# A nanobody against an HTH-type transcriptional regulator from Hyperthermus butylicus

Target sequence: MIAKTSGRNGGSTASSQAAGGPEVVLGEGVLDDRDKAILHLLAREGVIGVSEIARRLALGKSVVWRKLQKLTAMGLVERVVVNGRPLYRLRPVEEPRN

Starting nanobody, numbered sequentially along the chain: QVQLVESGGGLVQAGGSLRLSCAASGYTSSIAHMGWYRQAPGKERELVAGILVSLGIPYYADSVKGRFTISRDNAKNTVYLQMNSLKPEDTAVYYCAARDYGPYGTEYWGQGTQVTVSS

Structure prediction before any mutation:
Amino acid sequence: MIAKTSGRNGGSTASSQAAGGPEVVLGEGVLDDRDKAILHLLAREGVIGVSEIARRLALGKSVVWRKLQKLTAMGLVERVVVNGRPLYRLRPVEEPRN
Amino acid sequence: QVQLVESGGGLVQAGGSLRLSCAASGYTSSIAHMGWYRQAPGKERELVAGILVSLGIPYYADSVKGRFTISRDNAKNTVYLQMNSLKPEDTAVYYCAARDYGPYGTEYWGQGTQVTVSS
């Protein structure tokens, strides 16, 4: 499927778009090693909260929060509220129903 | 527009193996994840396995961990689901699915392929 996801030019400069709009620029150049570590953790654990992610990765909660907002805007992660608690998981292909 | 074509379904005895393939065609560079869902009669469709395409990070439903492996072939725009140690409860229609990047990324679905595991 992915014929040419690597080798993109200039995509990393789109950080000006990451501030929270749906205009997130495509491409893996936006993801750093901490973003990737969060994605790997979610892939292993399923649904998990900010505090546990921060503990598992030895990152500050505010750092984890900001990265989760970016990953959510990219459509890679989604927020799930369980008993009033915000948790996160890899976004499924199927759109969640409200 | 993206089109997804599944293959590899069929009838297999419990304990056996099958390999499903999903070929993606069209404008595929925007796809963020691909994966497999299944739906058994009288049940809701459920995630089986997925892969974050550009990163190659796989993820699985608990019920299939250790038995199923998702992988991809970059050269062919194809995702595979290797299903080992099949059980009768794995019987379902298996759907290939994909989603574009972004909060409003388009969902794409294949037509489904039947997998039947006899006891």

All structures and effects described here were computed, and none has been confirmed by experiment.

## The CDR loops along the target's helices and strands

Step 1 applied p.Ser54Lys + p.Ala98Met to the starting design, the initial template, and predicted binding was weaker. The binder's Ser54 in CDR2 had only grazed target Glu28, and its Ala98 in CDR3 had only grazed target Val93. The variant could not be placed reliably, so there was no evidence that lysine reached the nearby acid. Either longer side chain may have been hard to accommodate.

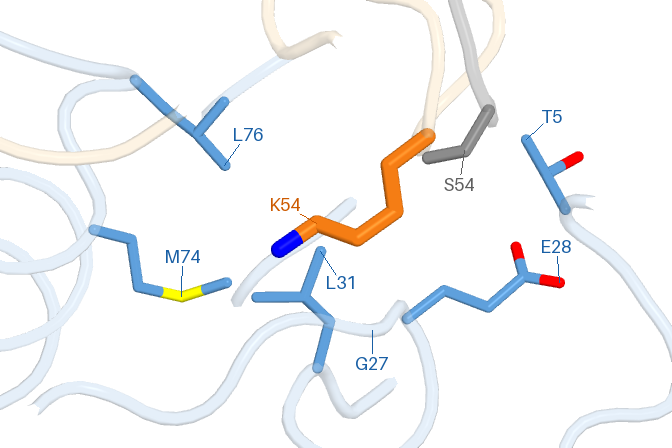
The p.Ser54Lys variant laid onto the template's pose near target Glu28 and Leu31, with the old side chain gray, the new one orange and target residues blue. In every panel, a dashed line is a polar contact in that particular model; the text goes by what most predictions agree on, which may be fewer bonds.

With p.Ile57Thr + p.Pro103Lys in step 2, predicted binding became much weaker. The binder's Ile57 had rested on the target's helical Leu39 and His40, while the backbone of its Pro103 hydrogen-bonded to target Arg91. No dependable pose emerged. Threonine offers less nonpolar surface, and lysine would loosen CDR3 while bringing positive charge near an arginine, so either could have been responsible.

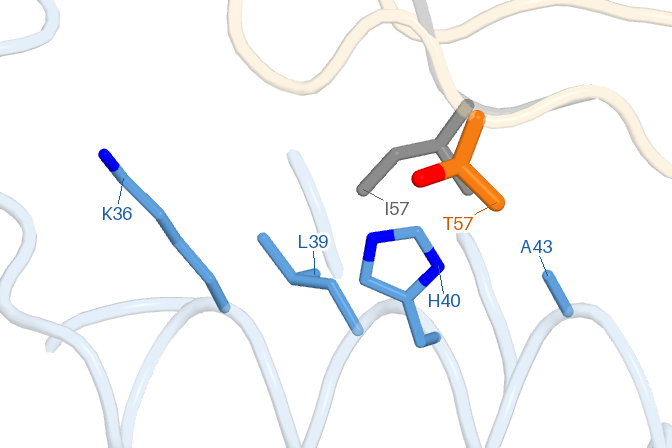
The p.Ile57Thr variant laid onto the template's pose beside target Leu39 and His40.

Step 3, p.Thr28Ile + p.Ile31Val, left predicted binding essentially unchanged, and the template was retained. Neither CDR1 position held a lasting contact with the target before or after, which probably explained why these changes mattered so little.

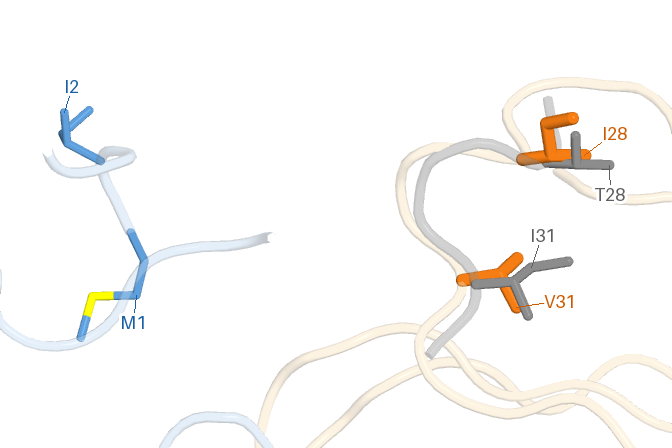
The p.Thr28Ile + p.Ile31Val changes, shown with target Met1 and Ile2.

Step 4 introduced p.Leu55Ile + p.Gly102Asp and gave much weaker predicted binding. The binder's Leu55 had lain against target Glu28 and Leu31, and its Gly102 had made backbone hydrogen bonds with target Met74 and Arg91. The variant's placement was uncertain. Aspartate may have crowded that close backbone approach, although isoleucine's branching near the main chain could also have disturbed CDR2.

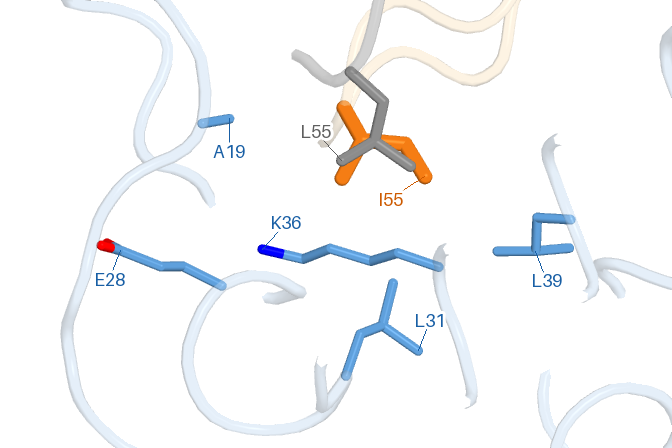
The p.Leu55Ile change near target Glu28, Leu31 and Lys36.

## CDR3 and the target's C-terminal loop

In step 5, p.Ser54Val + p.Glu107Tyr made predicted binding far weaker. The binder's Glu107 had lain along target Val93, Glu94 and Glu95, hydrogen-bonding to the Glu95 backbone despite their like charges. Tyrosine removed that charge, but no reliable complex resulted. Its ring may have been too bulky, or valine may have suited the edge of CDR2 poorly.

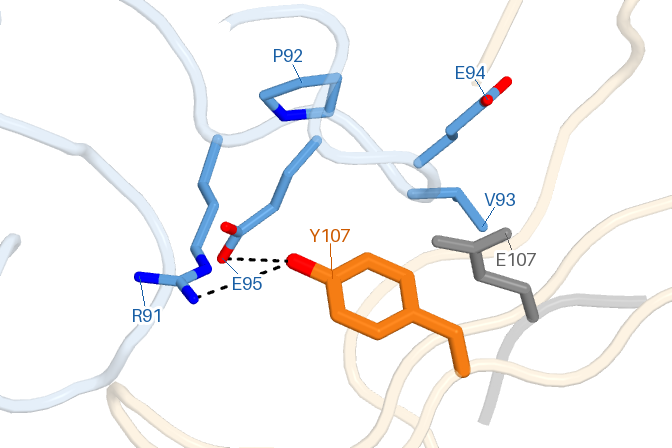
The p.Glu107Tyr change beside target Val93, Glu94 and Glu95.

Predicted binding was also far weaker for p.Arg99Gly + p.Pro103Glu in step 6. The binder's Arg99, although close to the positive target Arg91, had formed a salt bridge with target Glu95, leaned on Val93 and hydrogen-bonded to its backbone. The variant had no trustworthy pose. Glycine could supply none of those side-chain interactions, and losing proline as well probably made CDR3 more flexible.

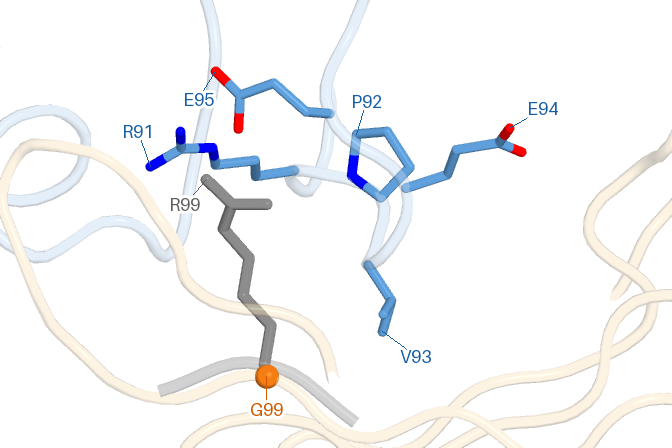
The p.Arg99Gly variant laid onto the template's pose along target Arg91 to Glu95.

Step 7 combined p.Arg99Phe + p.Glu107Asn, and predicted binding came out much weaker. Both binder positions had faced target Val93 and Glu95, but their new contacts could not be established. Phenylalanine keeps bulk while offering neither charge nor a side-chain hydrogen bond, a plausible mismatch for this polar loop. The step did not separate its effect from that of asparagine.

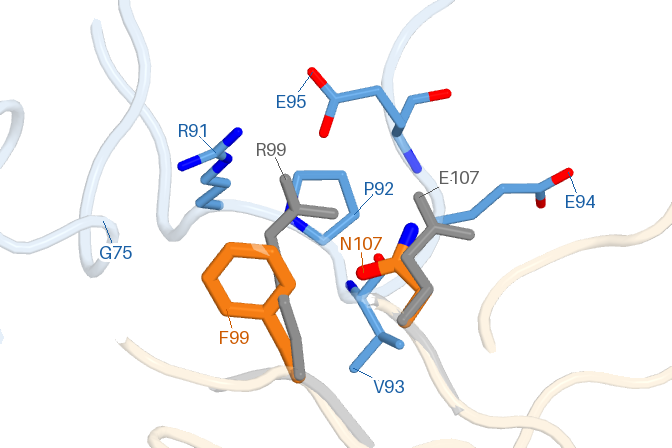
The p.Arg99Phe + p.Glu107Asn variant laid onto the template's pose near target Arg91, Val93 and Glu95.

For p.Ser29Asp + p.Arg99Gln, step 8, predicted binding was again far weaker, with no settled pose. The binder's Ser29 had made no regular target contact, which cast more suspicion on position 99. Glutamine can donate hydrogen bonds, but it is shorter than arginine and cannot form the salt bridge to target Glu95.

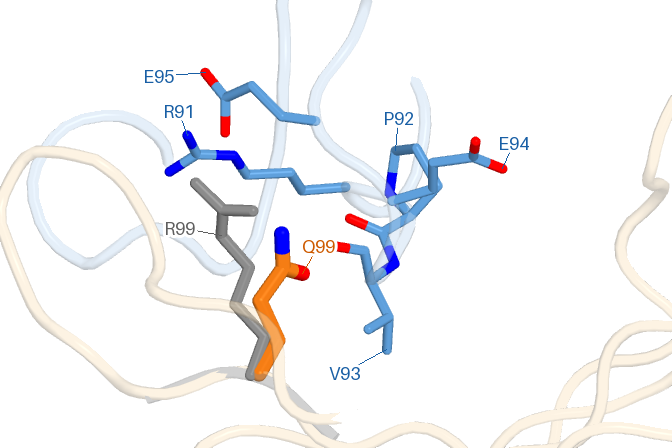
The p.Arg99Gln variant laid onto the template's pose near target Arg91, Val93 and Glu95.

Step 9 brought p.Ser54Glu + p.Glu107Asn; predicted binding was stronger, and this variant became the template. The binder's Asn107 lay against target Val93 and Glu94 and hydrogen-bonded to the Glu94 backbone, while its Glu54 had no consistent partner. As the pose shifted, framework Arg45 moved its salt bridge from target Glu94 to Glu95, framework Tyr37 let go of Glu94, and the binder's Arg99 settled against target Arg91.

Relief of repulsion beside the acidic loop was a reasonable explanation, though tyrosine in step 5 suggested that neutrality alone might not suffice. Asn107 had also appeared in step 7, so that loss more likely arose from Phe99 or from the pairing.

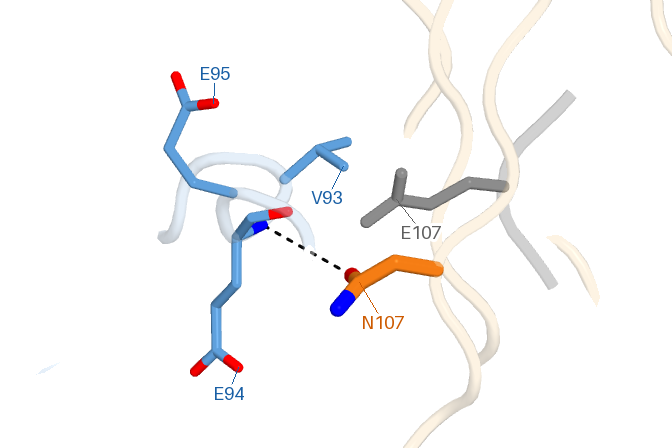
The p.Glu107Asn change beside target Val93, Glu94 and Glu95.

## CDR1 and the adjoining target surface

Step 10, p.Ser30Ala + p.Thr106Ser, produced much stronger predicted binding and supplied the next template. Neither original residue had touched the target consistently. The binder's Ala30 now met target Glu23, while its Ser106 still had no steady contact. The pose moved again, bringing binder Tyr27 onto target Gly21 and Pro22, and binder His33 onto target Val93. Such small changes may have acted through loop shape, but the new contacts did not show which one mattered.

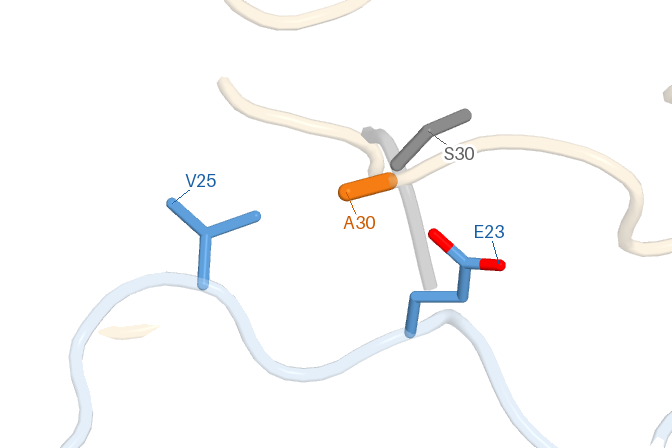
The p.Ser30Ala change near target Glu23 and Val25, with the old binder laid onto the new pose.

With p.His33Thr + p.Asp100Ala in step 11, predicted binding grew stronger, and both changes entered the template. The binder's His33 had hydrogen-bonded to the backbones of target Gly75 and Arg91 and rested against Leu76 and Val93, whereas Thr33 only brushed Leu76. Position 100 had no persistent contact in either form. Binder Tyr27, Ala30 and Glu54 also lost their contacts with target Gly21, Glu23 and Val24, respectively.

Against those losses, the binder's Arg99 gained a hydrogen bond to the target's Gly75 backbone. The smaller threonine may have made room for it, although removing the charge of Asp100 could also have helped.

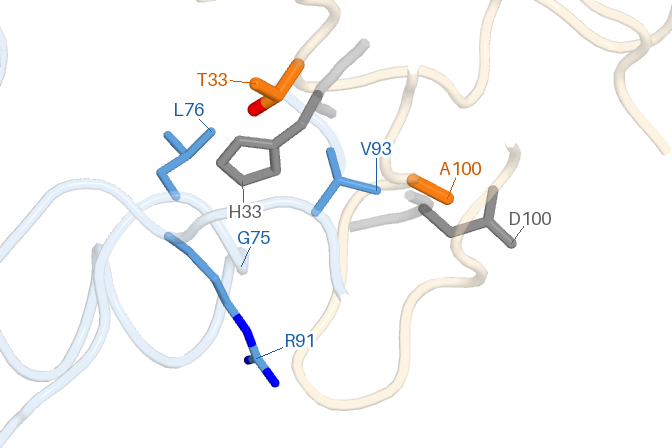
The p.His33Thr + p.Asp100Ala changes, shown with target Gly75, Leu76, Arg91 and Val93.

Step 12 tried p.Thr33His + p.Glu54Gly, and predicted binding was weaker. The restored histidine hydrogen-bonded to the target's Arg91 backbone and lay against that residue, but the binder's Arg99 lost its bond to target Gly75. This fitted the idea that His33 and Arg99 competed for space. However, binder Glu54 had by then been resting on target Leu26, and glycine only skimmed target Glu28, giving a second possible cause.

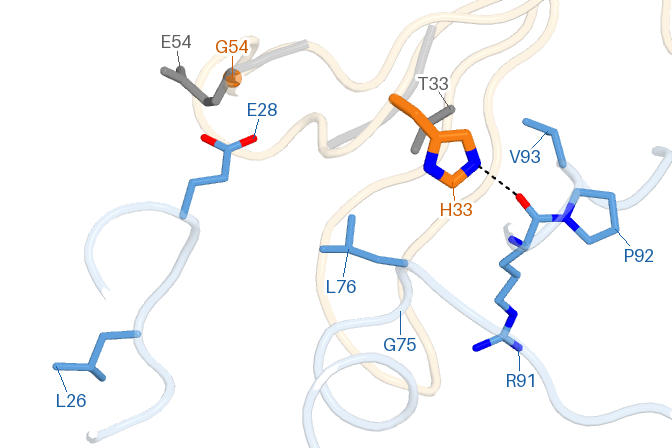
The p.Thr33His + p.Glu54Gly changes near target Leu26, Glu28, Gly75 and Arg91.

## The hydrophobic patch and the backbone contacts around Met74

Weaker predicted binding followed p.Leu52Ile + p.Asn107Ile in step 13. The binder's Leu52 had touched target Leu39, and isoleucine added Leu76 and Leu90. Binder Ile107, however, scarcely reached target Val93 and lacked asparagine's hydrogen bond to the Glu94 backbone. In the shifted pose, binder Tyr37 regained Glu94 and Thr33 met Val93, but Arg45, Tyr59 and Arg99 lost contacts with target Glu95, Ala43 and Gly75, respectively. The extra nonpolar contact apparently did not make up for these losses.

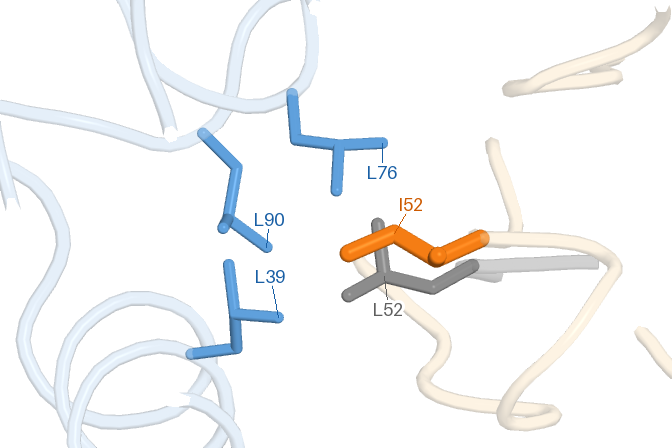
The p.Leu52Ile change among target Leu39, Leu76 and Leu90.

Step 14, p.Arg99Lys + p.Pro103Asn, also left predicted binding weaker. The binder's Lys99 stayed against target Arg91, keeping the like-charge approach without arginine's hydrogen bond to the Gly75 backbone. Binder Asn103 preserved the backbone bond to Arg91 and added one with target Ala73. The result suggested that arginine's reach and hydrogen-bonding geometry mattered beyond its charge, though losing proline's rigidity may have contributed.

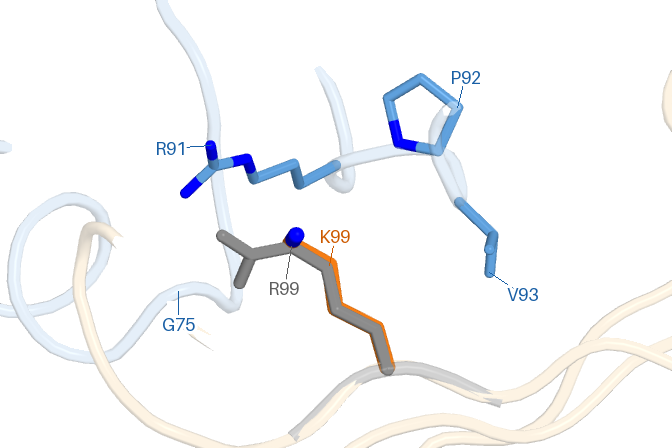
The p.Arg99Lys change beside target Gly75 and Arg91.

In step 15, p.Leu52Val + p.Gly102Ala gave far weaker predicted binding. The shorter binder Val52 lost target Leu39 and only brushed Leu76. Binder Ala102 kept the backbone bond with target Met74 and also pressed against that residue, and binder Tyr101 gained target Leu76. Yet the hydrogen bonds from binder Arg99 to target Gly75 and from binder Pro103 to target Arg91 disappeared. Even a methyl group may have displaced CDR3, on top of the thinner packing in CDR2.

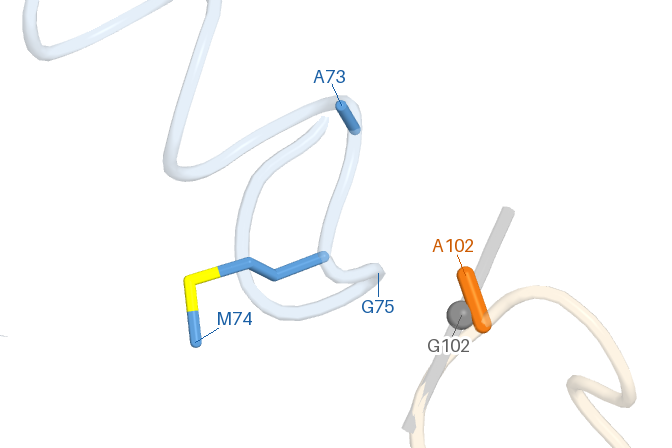
The p.Gly102Ala change near target Ala73, Met74 and Gly75, with the old binder laid onto the new pose.

## The aromatic and CDR2 contacts around Leu26, Leu31 and Ala43

Step 16 made the changes p.Leu55Lys + p.Tyr59Trp, and predicted binding was much weaker. The binder's Leu55 had rested on target Leu31 and Lys36, and its Tyr59 on target Ala43 and Leu90. The variant could not be positioned with confidence. Lysine would put positive charge beside Lys36 in place of a hydrophobic contact, while tryptophan may have outgrown the tyrosine's site.

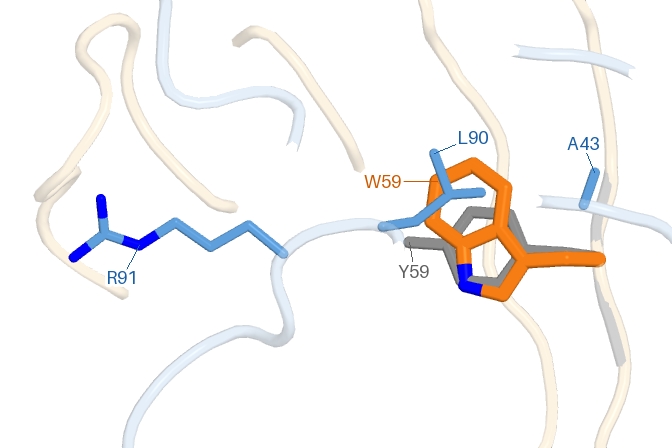
The p.Tyr59Trp variant laid onto the template's pose near target Ala43 and Leu90.

Predicted binding was far weaker with p.Glu54Trp + p.Arg99Tyr in step 17, and the pose was unreliable. The binder's Glu54 had touched target Leu26, and its Arg99 had spanned target Gly75 and Arg91. Tryptophan might seem a natural partner for leucine, but it is much bulkier than glutamate. Tyrosine, like the other replacements at position 99, may have failed to reproduce arginine's polar contacts.

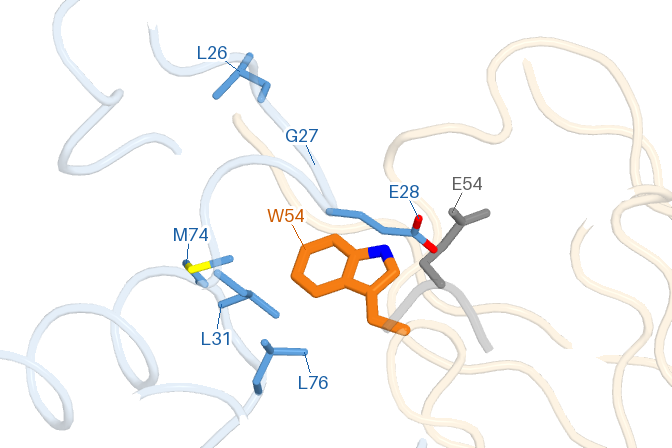
The p.Glu54Trp change near target Leu26, Glu28 and Leu31.

Step 18, p.Tyr59Gln + p.Tyr101Phe, yielded much weaker predicted binding. The binder's Gln59 left target Ala43 and Leu90 to contact Val93 and hydrogen-bond to its backbone, while binder Phe101 moved from target Leu26 to Met74 and Leu76. In the new pose, binder Ser29 met target Val24, Tyr37 traded target Val93 for Glu94, and Leu52 lost target Leu39. One or both tyrosines had probably helped hold the nanobody in its orientation.

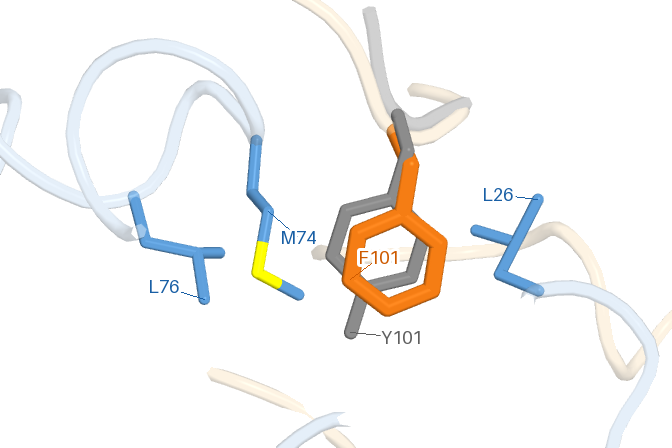
The p.Tyr101Phe change near target Leu26, Met74 and Leu76, with the old binder laid onto the new pose.

## The resulting interface

The best design was the template from step 11, carrying p.Ser30Ala + p.His33Thr + p.Ser54Glu + p.Asp100Ala + p.Thr106Ser + p.Glu107Asn. Its predicted binding was much stronger than that of the starting nanobody, and its interface was modelled with confidence.

Its sequence: QVQLVESGGGLVQAGGSLRLSCAASGYTSAIATMGWYRQAPGKERELVAGILVELGIPYYADSVKGRFTISRDNAKNTVYLQMNSLKPEDTAVYYCAARAYGPYGSNYWGQGTQVTVSS

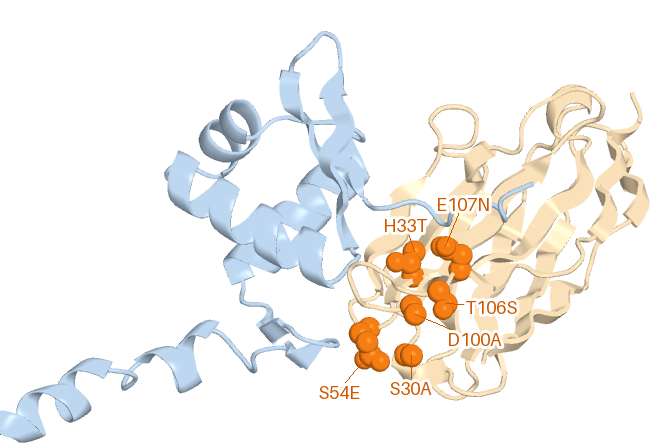
The whole final complex, with the target pale blue, the binder pale orange and side chains that differ from the start as orange spheres.

## What the predictions favored at this target

Because changes came in pairs, each preference was an inference. On the target's helices and strands, the predictions favored closely fitting hydrophobic or aromatic binder residues: Leu52 on Leu39, Leu55 on Leu31 and Lys36, Ile57 on His40, Tyr59 on Ala43 and Leu90, and Tyr101 on Leu26. Binder Glu54 also touched Leu26, and framework Lys65 hydrogen-bonded to the target's Arg44 backbone.

Around target Met74, Gly75 and Arg91, they favored backbone hydrogen bonding by binder Arg99, Gly102 and Pro103, with a small residue such as threonine at binder position 33. Along the target's acidic Val93 to Pro96 stretch, they favored a compact, neutral hydrogen bonder at binder position 107, supported by Ala97 and framework Tyr37, Arg45 and Trp109.

The predictions argued against replacing the binder's Arg99 or Pro103, adding a side chain at 102, putting bulky or nonpolar residues at 107, and shrinking, enlarging or charging the hydrophobic CDR2 contacts. Extra contacts were not worth pursuing when they came at the expense of the hydrogen bonds to the target's backbone.